# Nanobody replacements at a CZB domain interface

A tryptophan on one of the target's helices marked the site, with leucines, a phenylalanine and several charged residues around it. The target was a CZB domain-containing protein from Campylobacterales, possibly represented by a single domain, and the binder was a nanobody. All structures and binding effects described here were computed, not measured.

Target sequence: MSLAKLDHIIWKVNTYLSVIEGKEVFNFVDYHNCRLGKWYYEGDGKRGFSKVLSYKDLETPHSDVHNATKLIFDVLKSSPEDIKEIEKHLIAMEESSKKVFEVLDKILQEKDETLN

Starting nanobody: DVQLVESGGGLVQPGGSLRLSCAYSGSIYPPDIVDWYRQAPGKERELVAGISRPFLVPADSTNYADSVKGRFTISRDSAKNTVYLQMNSLKPEDTAVYYCNAEIFTGIQSYNYWGQGTQVTVSS

Predicted structure:
Amino acid sequence: MSLAKLDHIIWKVNTYLSVIEGKEVFNFVDYHNCRLGKWYYEGDGKRGFSKVLSYKDLETPHSDVHNATKLIFDVLKSSPEDIKEIEKHLIAMEESSKKVFEVLDKILQEKDETLN
Amino acid sequence: DVQLVESGGGLVQPGGSLRLSCAYSGSIYPPDIVDWYRQAPGKERELVAGISRPFLVPADSTNYADSVKGRFTISRDSAKNTVYLQMNSLKPEDTAVYYCNAEIFTGIQSYNYWGQGTQVTVSS
Repeated sequence: MSLAKLDHIIWKVNTYLSVIEGKEVFNFVDYHNCRLGKWYYEGDGKRGFSKVLSYKDLETPHSDVHNATKLIFDVLKSSPEDIKEIEKHLIAMEESSKKVFEVLDKILQEKDETLN
Repeated sequence: DVQLVESGGGLVQPGGSLRLSCAYSGSIYPPDIVDWYRQAPGKERELVAGISRPFLVPADSTNYADSVKGRFTISRDSAKNTVYLQMNSLKPEDTAVYYCNAEIFTGIQSYNYWGQGTQVTVSS
């Protein structure tokens, strides 16, 4: 389990906990400023992986996971009883999360192939 | 209270070597990224070398400015909470104050910390 995948799991768990508690249990961080975002835009991802074919495919599903949490937090503040809206955003989060994992796996596989 | 303390600077002749240390304390989390920067008088601070702990691949990742590749080596001793910059084949243009910067994640939040700097002077 890479730290990239573990961070992603922790993000989702904390989003679910926020839903259960009815309030934000962690401070929102946009997708540029989380550890994966910094790796992607400013760090070793950009330096070492930017030419990997699937690298560019990470941005959209990654931002969508963060945006889904932000929308959940907005609903929790304004209309926490709106269970259907929260559920809609949780579904969006899970679909985007699945794509993030798939793309991370592809990036790693494609990097291995170029190193060999 | 997170603190970074640089040490190991000094005066050295061209072609000489120095090893800088960046010791960190005051956090239960190890730094994810430690970068060395340098700033010469009248110049902007520039990145020299960086080390990142494993993130996607299961190994530390290092990077270097072109001007120091092959001469400088960054390394980490996690048991001592210290990052080193081994500087070999030093040149007058390496003269600068060297600063370490550590980025520490405490869950999903990150914080950057700077040391006070250590002077390196390369002169005959």

Residues were numbered sequentially along each chain, not by an antibody scheme. Each round made replacements in the best design so far, called the reference, and was compared with it.

## CDR2 and the surface around W39

Round 1 changed R to D at position 53 and L to I at position 56, both in CDR2, and the result was far inferior by the score. Binder R53 had lain near the like-charged target R35, while binder L56 had packed against target W39, F49 and L108. Aspartate might have been expected to relieve the repulsion, but the variant could not be placed reliably, and the two effects could not be separated.

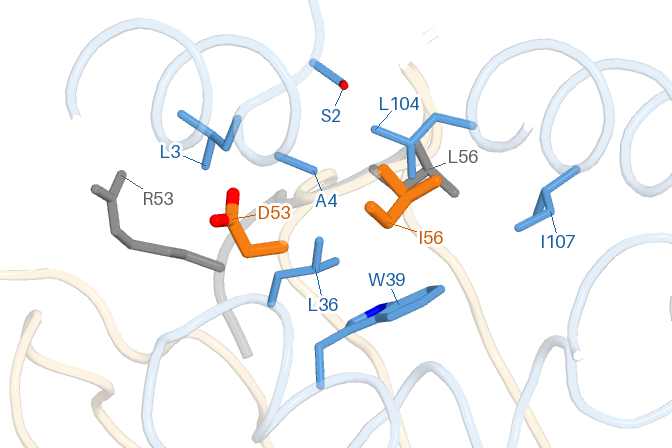
R to D at position 53 and L to I at position 56 near target L3, L36 and W39, with old side chains gray, new ones orange and target residues blue. Only one of the repeated predictions is pictured each time, with dashes for its possible hydrogen bonds; the discussion ignores those that don't recur across predictions.

In round 2, V to Y at position 57 in CDR2 and G to S at position 107 in CDR3 gave a far inferior score. The valine had only grazed target F49 and L108, and the glycine target R35. Added bulk or lost glycine flexibility may have disturbed the loops, although no dependable pose emerged to show it.

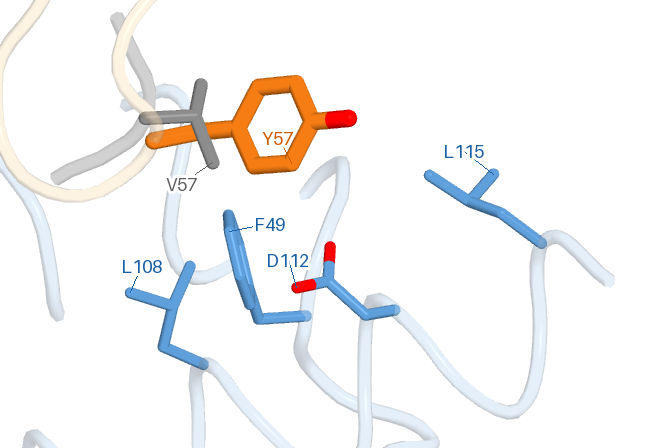
V to Y at position 57, with target F49, L108 and D112.

Round 3 combined L to F at position 56 with F to Y at position 105 in CDR3 and was inferior by the score. The first put a ring where leucine had met target W39, F49 and L108; the second added a hydroxyl to a ring that had rested on target C34 and R35. The binding position became uncertain, and neither could be singled out.

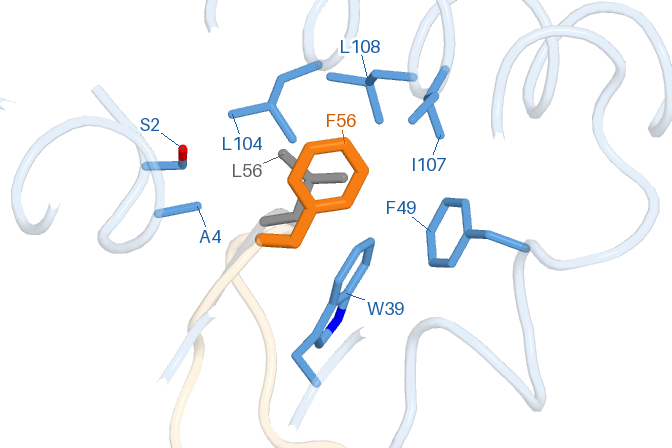
L to F at position 56, with target W39, F49 and L108.

Round 4 made one replacement, L to R at position 56, which proved far inferior by the score. No trustworthy pose remained. Leucine's partners, target W39, F49 and L108, were all hydrophobic and probably offered little compensation for burying a charge. The starting design was still the reference.

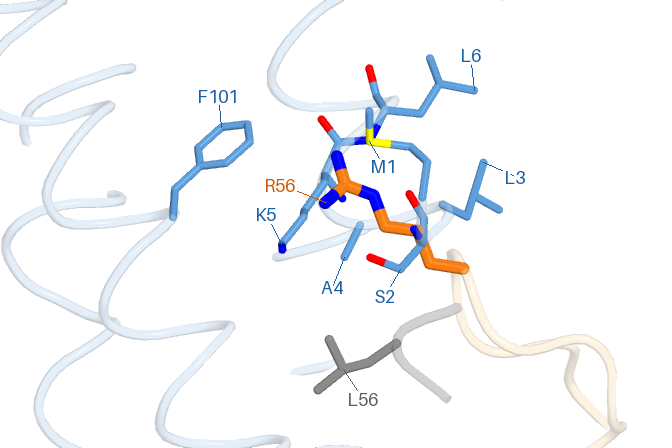
L to R at position 56, laid onto the earlier design's pose, with target L3, A4 and K5.

## CDR3 and the surface around W11

In round 5, I to V at position 108 in CDR3 was superior by the score, and the variant became the reference. Valine kept isoleucine's contacts with target W11, F26 and V29 despite having one carbon fewer. Elsewhere, binder E103 stopped packing against target K38, though their salt bridge persisted. These contacts did not explain the gain.

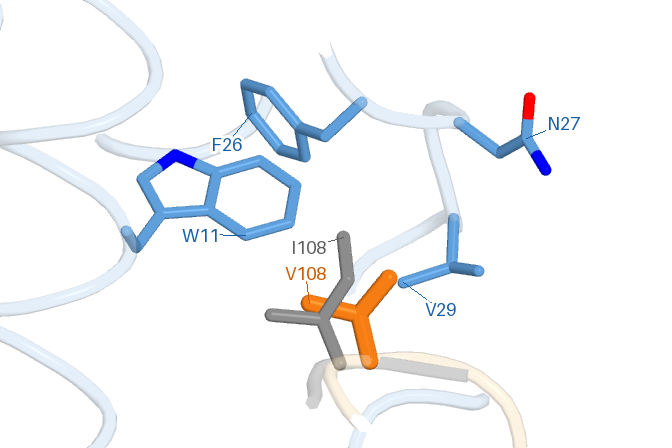
I to V at position 108, with target W11, F26 and V29.

Round 6 paired I to T at position 33 in CDR1 with V to F at position 108, producing a design superior by the score. Position 33 had no stable contact with the target before or after. The new phenylalanine retained target W11, F26 and V29 and also reached I10, while binder R53 began to pack against target L3. Fuller coverage of a hydrophobic patch was a plausible cause, but an indirect effect of the threonine could not be excluded. Both replacements passed into the reference.

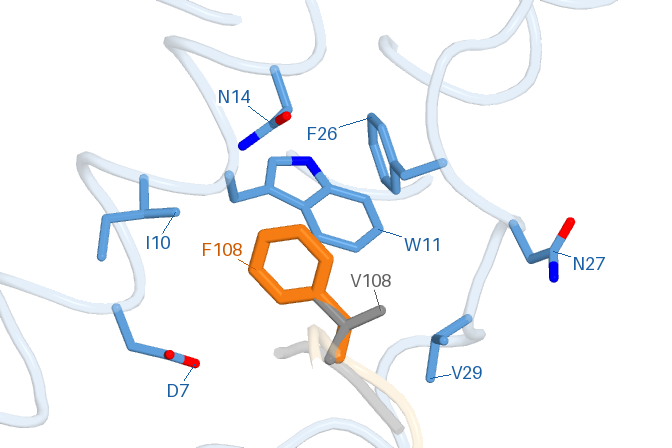
V to F at position 108, with target I10, W11, F26 and V29.

## The face bearing R35 and W39

Round 7 introduced P to F at position 54 in CDR2 and S to V at position 110 in CDR3, and by the score it was far inferior. By this stage the proline only brushed target L3, and the serine target K38. The variant had no reliable placement. Proline restricts the backbone and may have held CDR2 in shape, but its replacement was not tested alone.

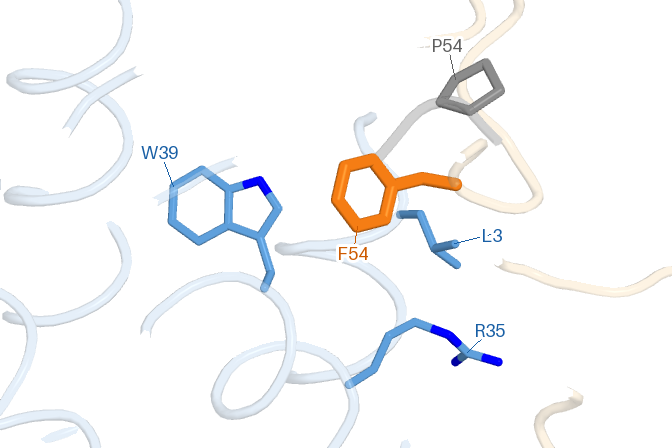
P to F at position 54, laid onto the earlier design's pose, with target L3, R35 and W39.

In round 8, S to L at position 52 in CDR2, together with L to Q at position 56, scored as far inferior. Binder S52 had hydrogen-bonded to target D44, which a leucine side chain cannot do, and glutamine put a polar amide where leucine had covered target W39 and F49. Either mismatch could have accounted for the lack of a credible pose.

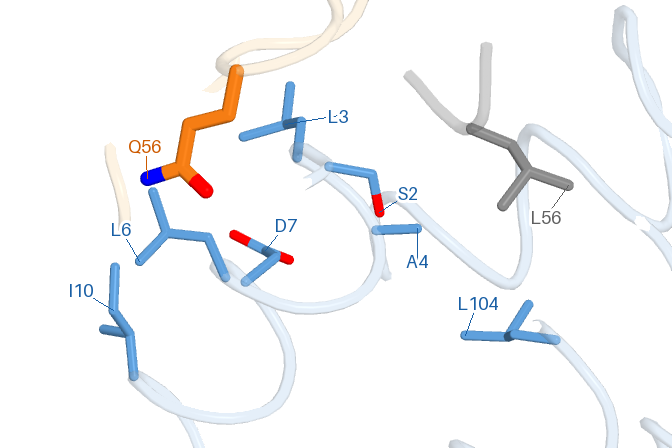
L to Q at position 56, laid onto the earlier design's pose, with target L3, A4 and L104.

Round 9 brought together L to I at position 56 and F to Y at position 105, and the pair was inferior by the score. Isoleucine kept target W39 but exchanged F49 for L104 and L108. Tyrosine stayed on target R35 and lost C34. Both remained engaged, which suggested that the exact fit mattered at one or both positions.

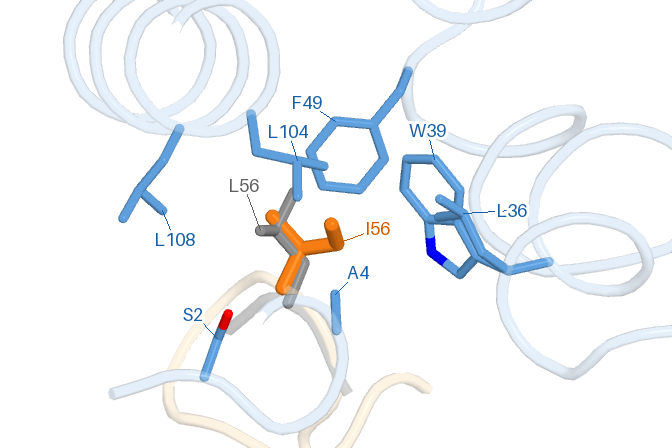
L to I at position 56, with target W39, F49, L104 and L108.

Round 10 tested F to M at position 105 alone and was far inferior by the score. Methionine held target R35 but lost C34. Binder S110 gained packing against target K38, while binder R53 lost its packing on target L3 and binder S61 its hydrogen bond to target D44. A flexible chain apparently could not substitute for the flat ring, and the effect seemed to spread across the interface.

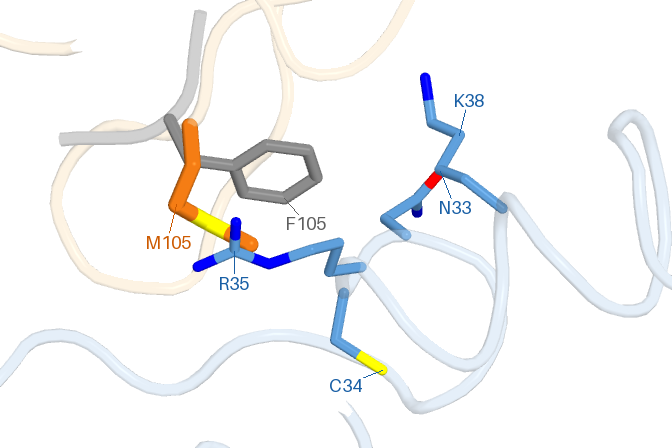
F to M at position 105, with target C34, R35 and K38.

In round 11, D to Q at position 32 in CDR1 left the design far inferior by the score. Aspartate had packed against target R35 and formed a salt bridge with it. Glutamine, longer and neutral, could not supply that charge pairing, a likely reason why no convincing pose was found.

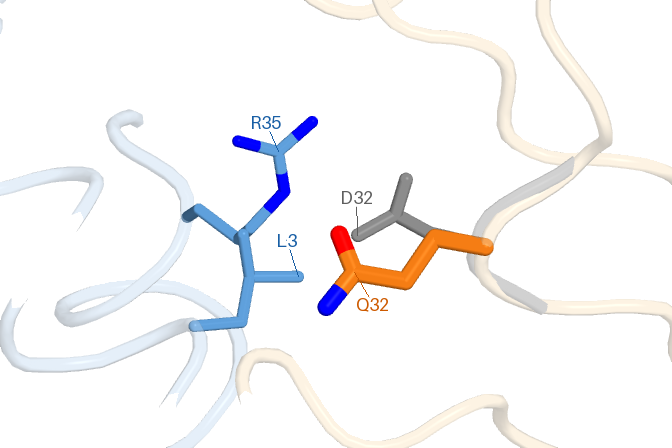
D to Q at position 32, laid onto the earlier design's pose, with target L3 and R35.

## Aromatic contacts and their neighbours

Round 12 changed F to Y at both position 55 in CDR2 and position 108, with a far inferior score. Binder F55 had packed against target L3, A4, R35, L36 and W39, with backbone hydrogen bonds to L3 and A4. Tyrosine kept all of these and added packing on target D7 and hydrogen bonds to D7 and the L36 backbone. Binder Y108 hydrogen-bonded to target N14 and the W11 backbone but lost I10. The new bonds may not have repaid the cost of stripping water from the hydroxyls, though neither replacement was isolated.

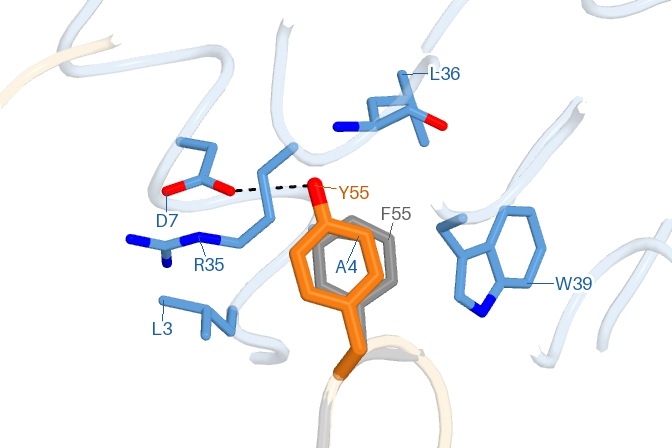
F to Y at position 55, with target L3, D7, L36 and W39.

Round 13, with F to S at position 105 and S to L at position 110, was far inferior by the score. Serine removed the ring that had covered target C34 and R35, and leucine added hydrophobic bulk beside the charged target K38. The pose was unresolved. Loss of the ring fitted round 10, but the leucine may also have contributed.

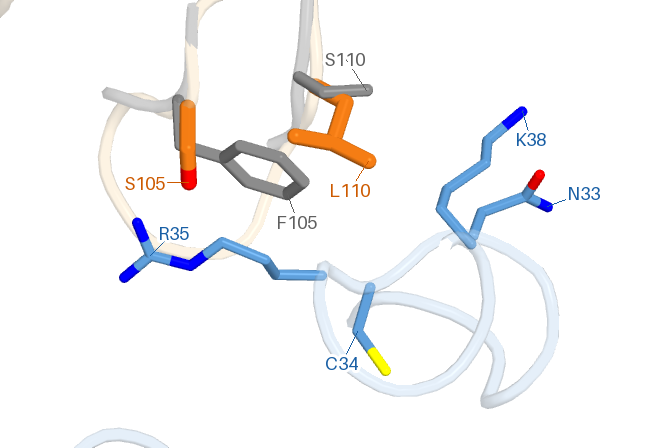
F to S at position 105 and S to L at position 110, with target C34, R35 and K38.

In round 14, F to I at position 105 and S to N at position 110 made the design far inferior by the score. Position 105 stayed hydrophobic and position 110 polar, yet the variant could not be positioned with confidence. Branched isoleucine may have fitted target C34 and R35 poorly, while asparagine's effect near target K38 remained unknown.

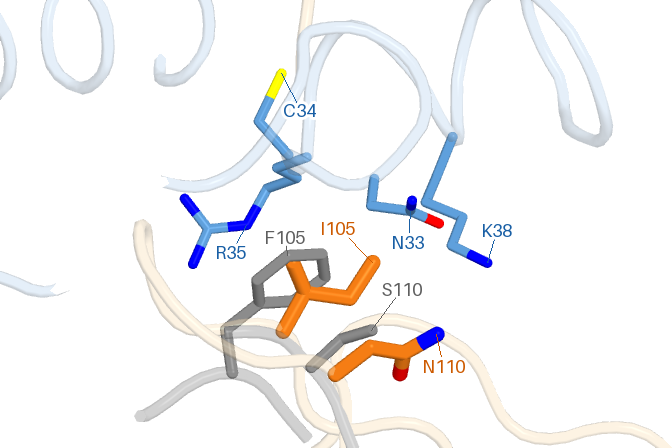
F to I at position 105 and S to N at position 110, with target C34, R35 and K38.

Round 15 combined S to N at position 52 with F to M at position 55, and the score placed it as far inferior. Asparagine kept the hydrogen bond to target D44 and added packing there. Methionine preserved the backbone bonds and all of phenylalanine's packing partners. The contacts gave no explanation, although methionine may have filled the space less snugly than a rigid ring.

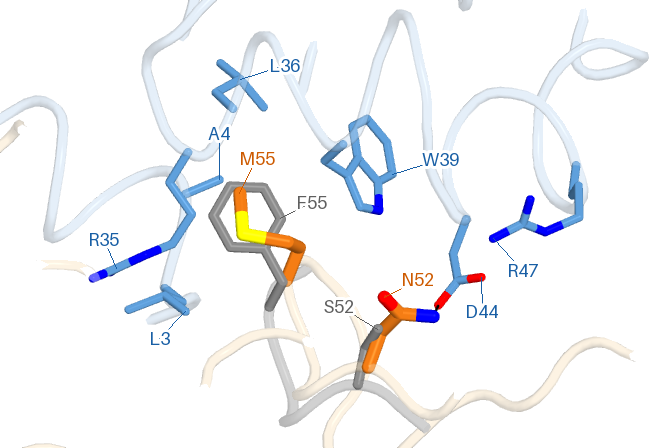
S to N at position 52 and F to M at position 55, with target L3, R35, W39 and D44.

Round 16 changed Q to Y at position 109 in CDR3, which was far inferior by the score. Glutamine had made only glancing contact with target N27 and V29, whereas tyrosine packed against V29. Binder F105 gained packing on target K38, and binder R53 lost it on target L3. The ring may have shifted the nanobody, but the contacts did not clearly explain so large a decline.

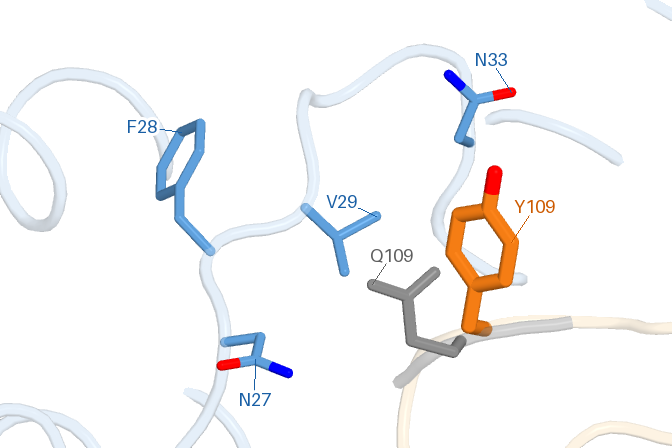
Q to Y at position 109, with target N27, F28 and V29.

## The interface as a whole

The best design was that of round 6, which differed from the start by I to T at position 33 and I to F at position 108. It was far superior to the start by the score, and its interface was predicted with moderate confidence.

Final nanobody: DVQLVESGGGLVQPGGSLRLSCAYSGSIYPPDTVDWYRQAPGKERELVAGISRPFLVPADSTNYADSVKGRFTISRDSAKNTVYLQMNSLKPEDTAVYYCNAEIFTGFQSYNYWGQGTQVTVSS

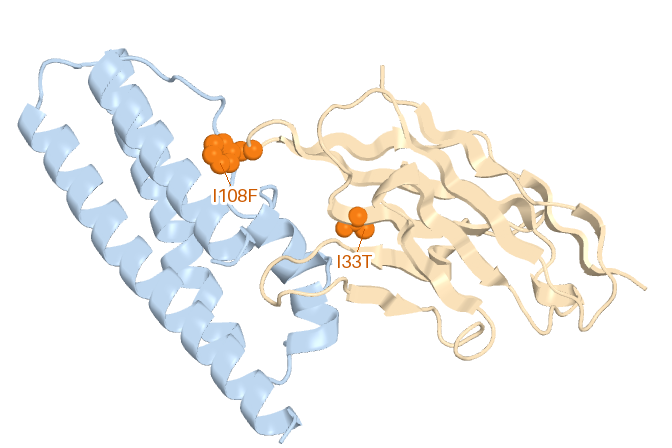
The final complex, with the target pale blue, the binder pale orange and side chains that differ from the start as orange spheres.

The predictions favored hydrophobic side chains at four binder positions. F55 lay among target L3, A4, R35, L36 and W39 and made backbone hydrogen bonds, L56 covered W39 and F49, and F105 rested on C34 and R35. At position 108, facing target I10, W11, F26 and V29, valine was preferred to isoleucine, and phenylalanine did best in company with T33.

Around these, the favored design paired acidic binder residues with target bases, D32 with R35 and E103 with K38. Small hydroxyl side chains at binder positions 52 and 61 hydrogen-bonded to target D44, and framework N63 packed against target R47.

Single replacements argued against arginine at position 56, methionine at 105, loss of the acid at 32 and tyrosine at 109. Paired replacements argued less firmly against tyrosine in place of the interface phenylalanines and against larger side chains at the margins. Extra contacts or hydrogen bonds were not, in themselves, a sign of better predicted binding.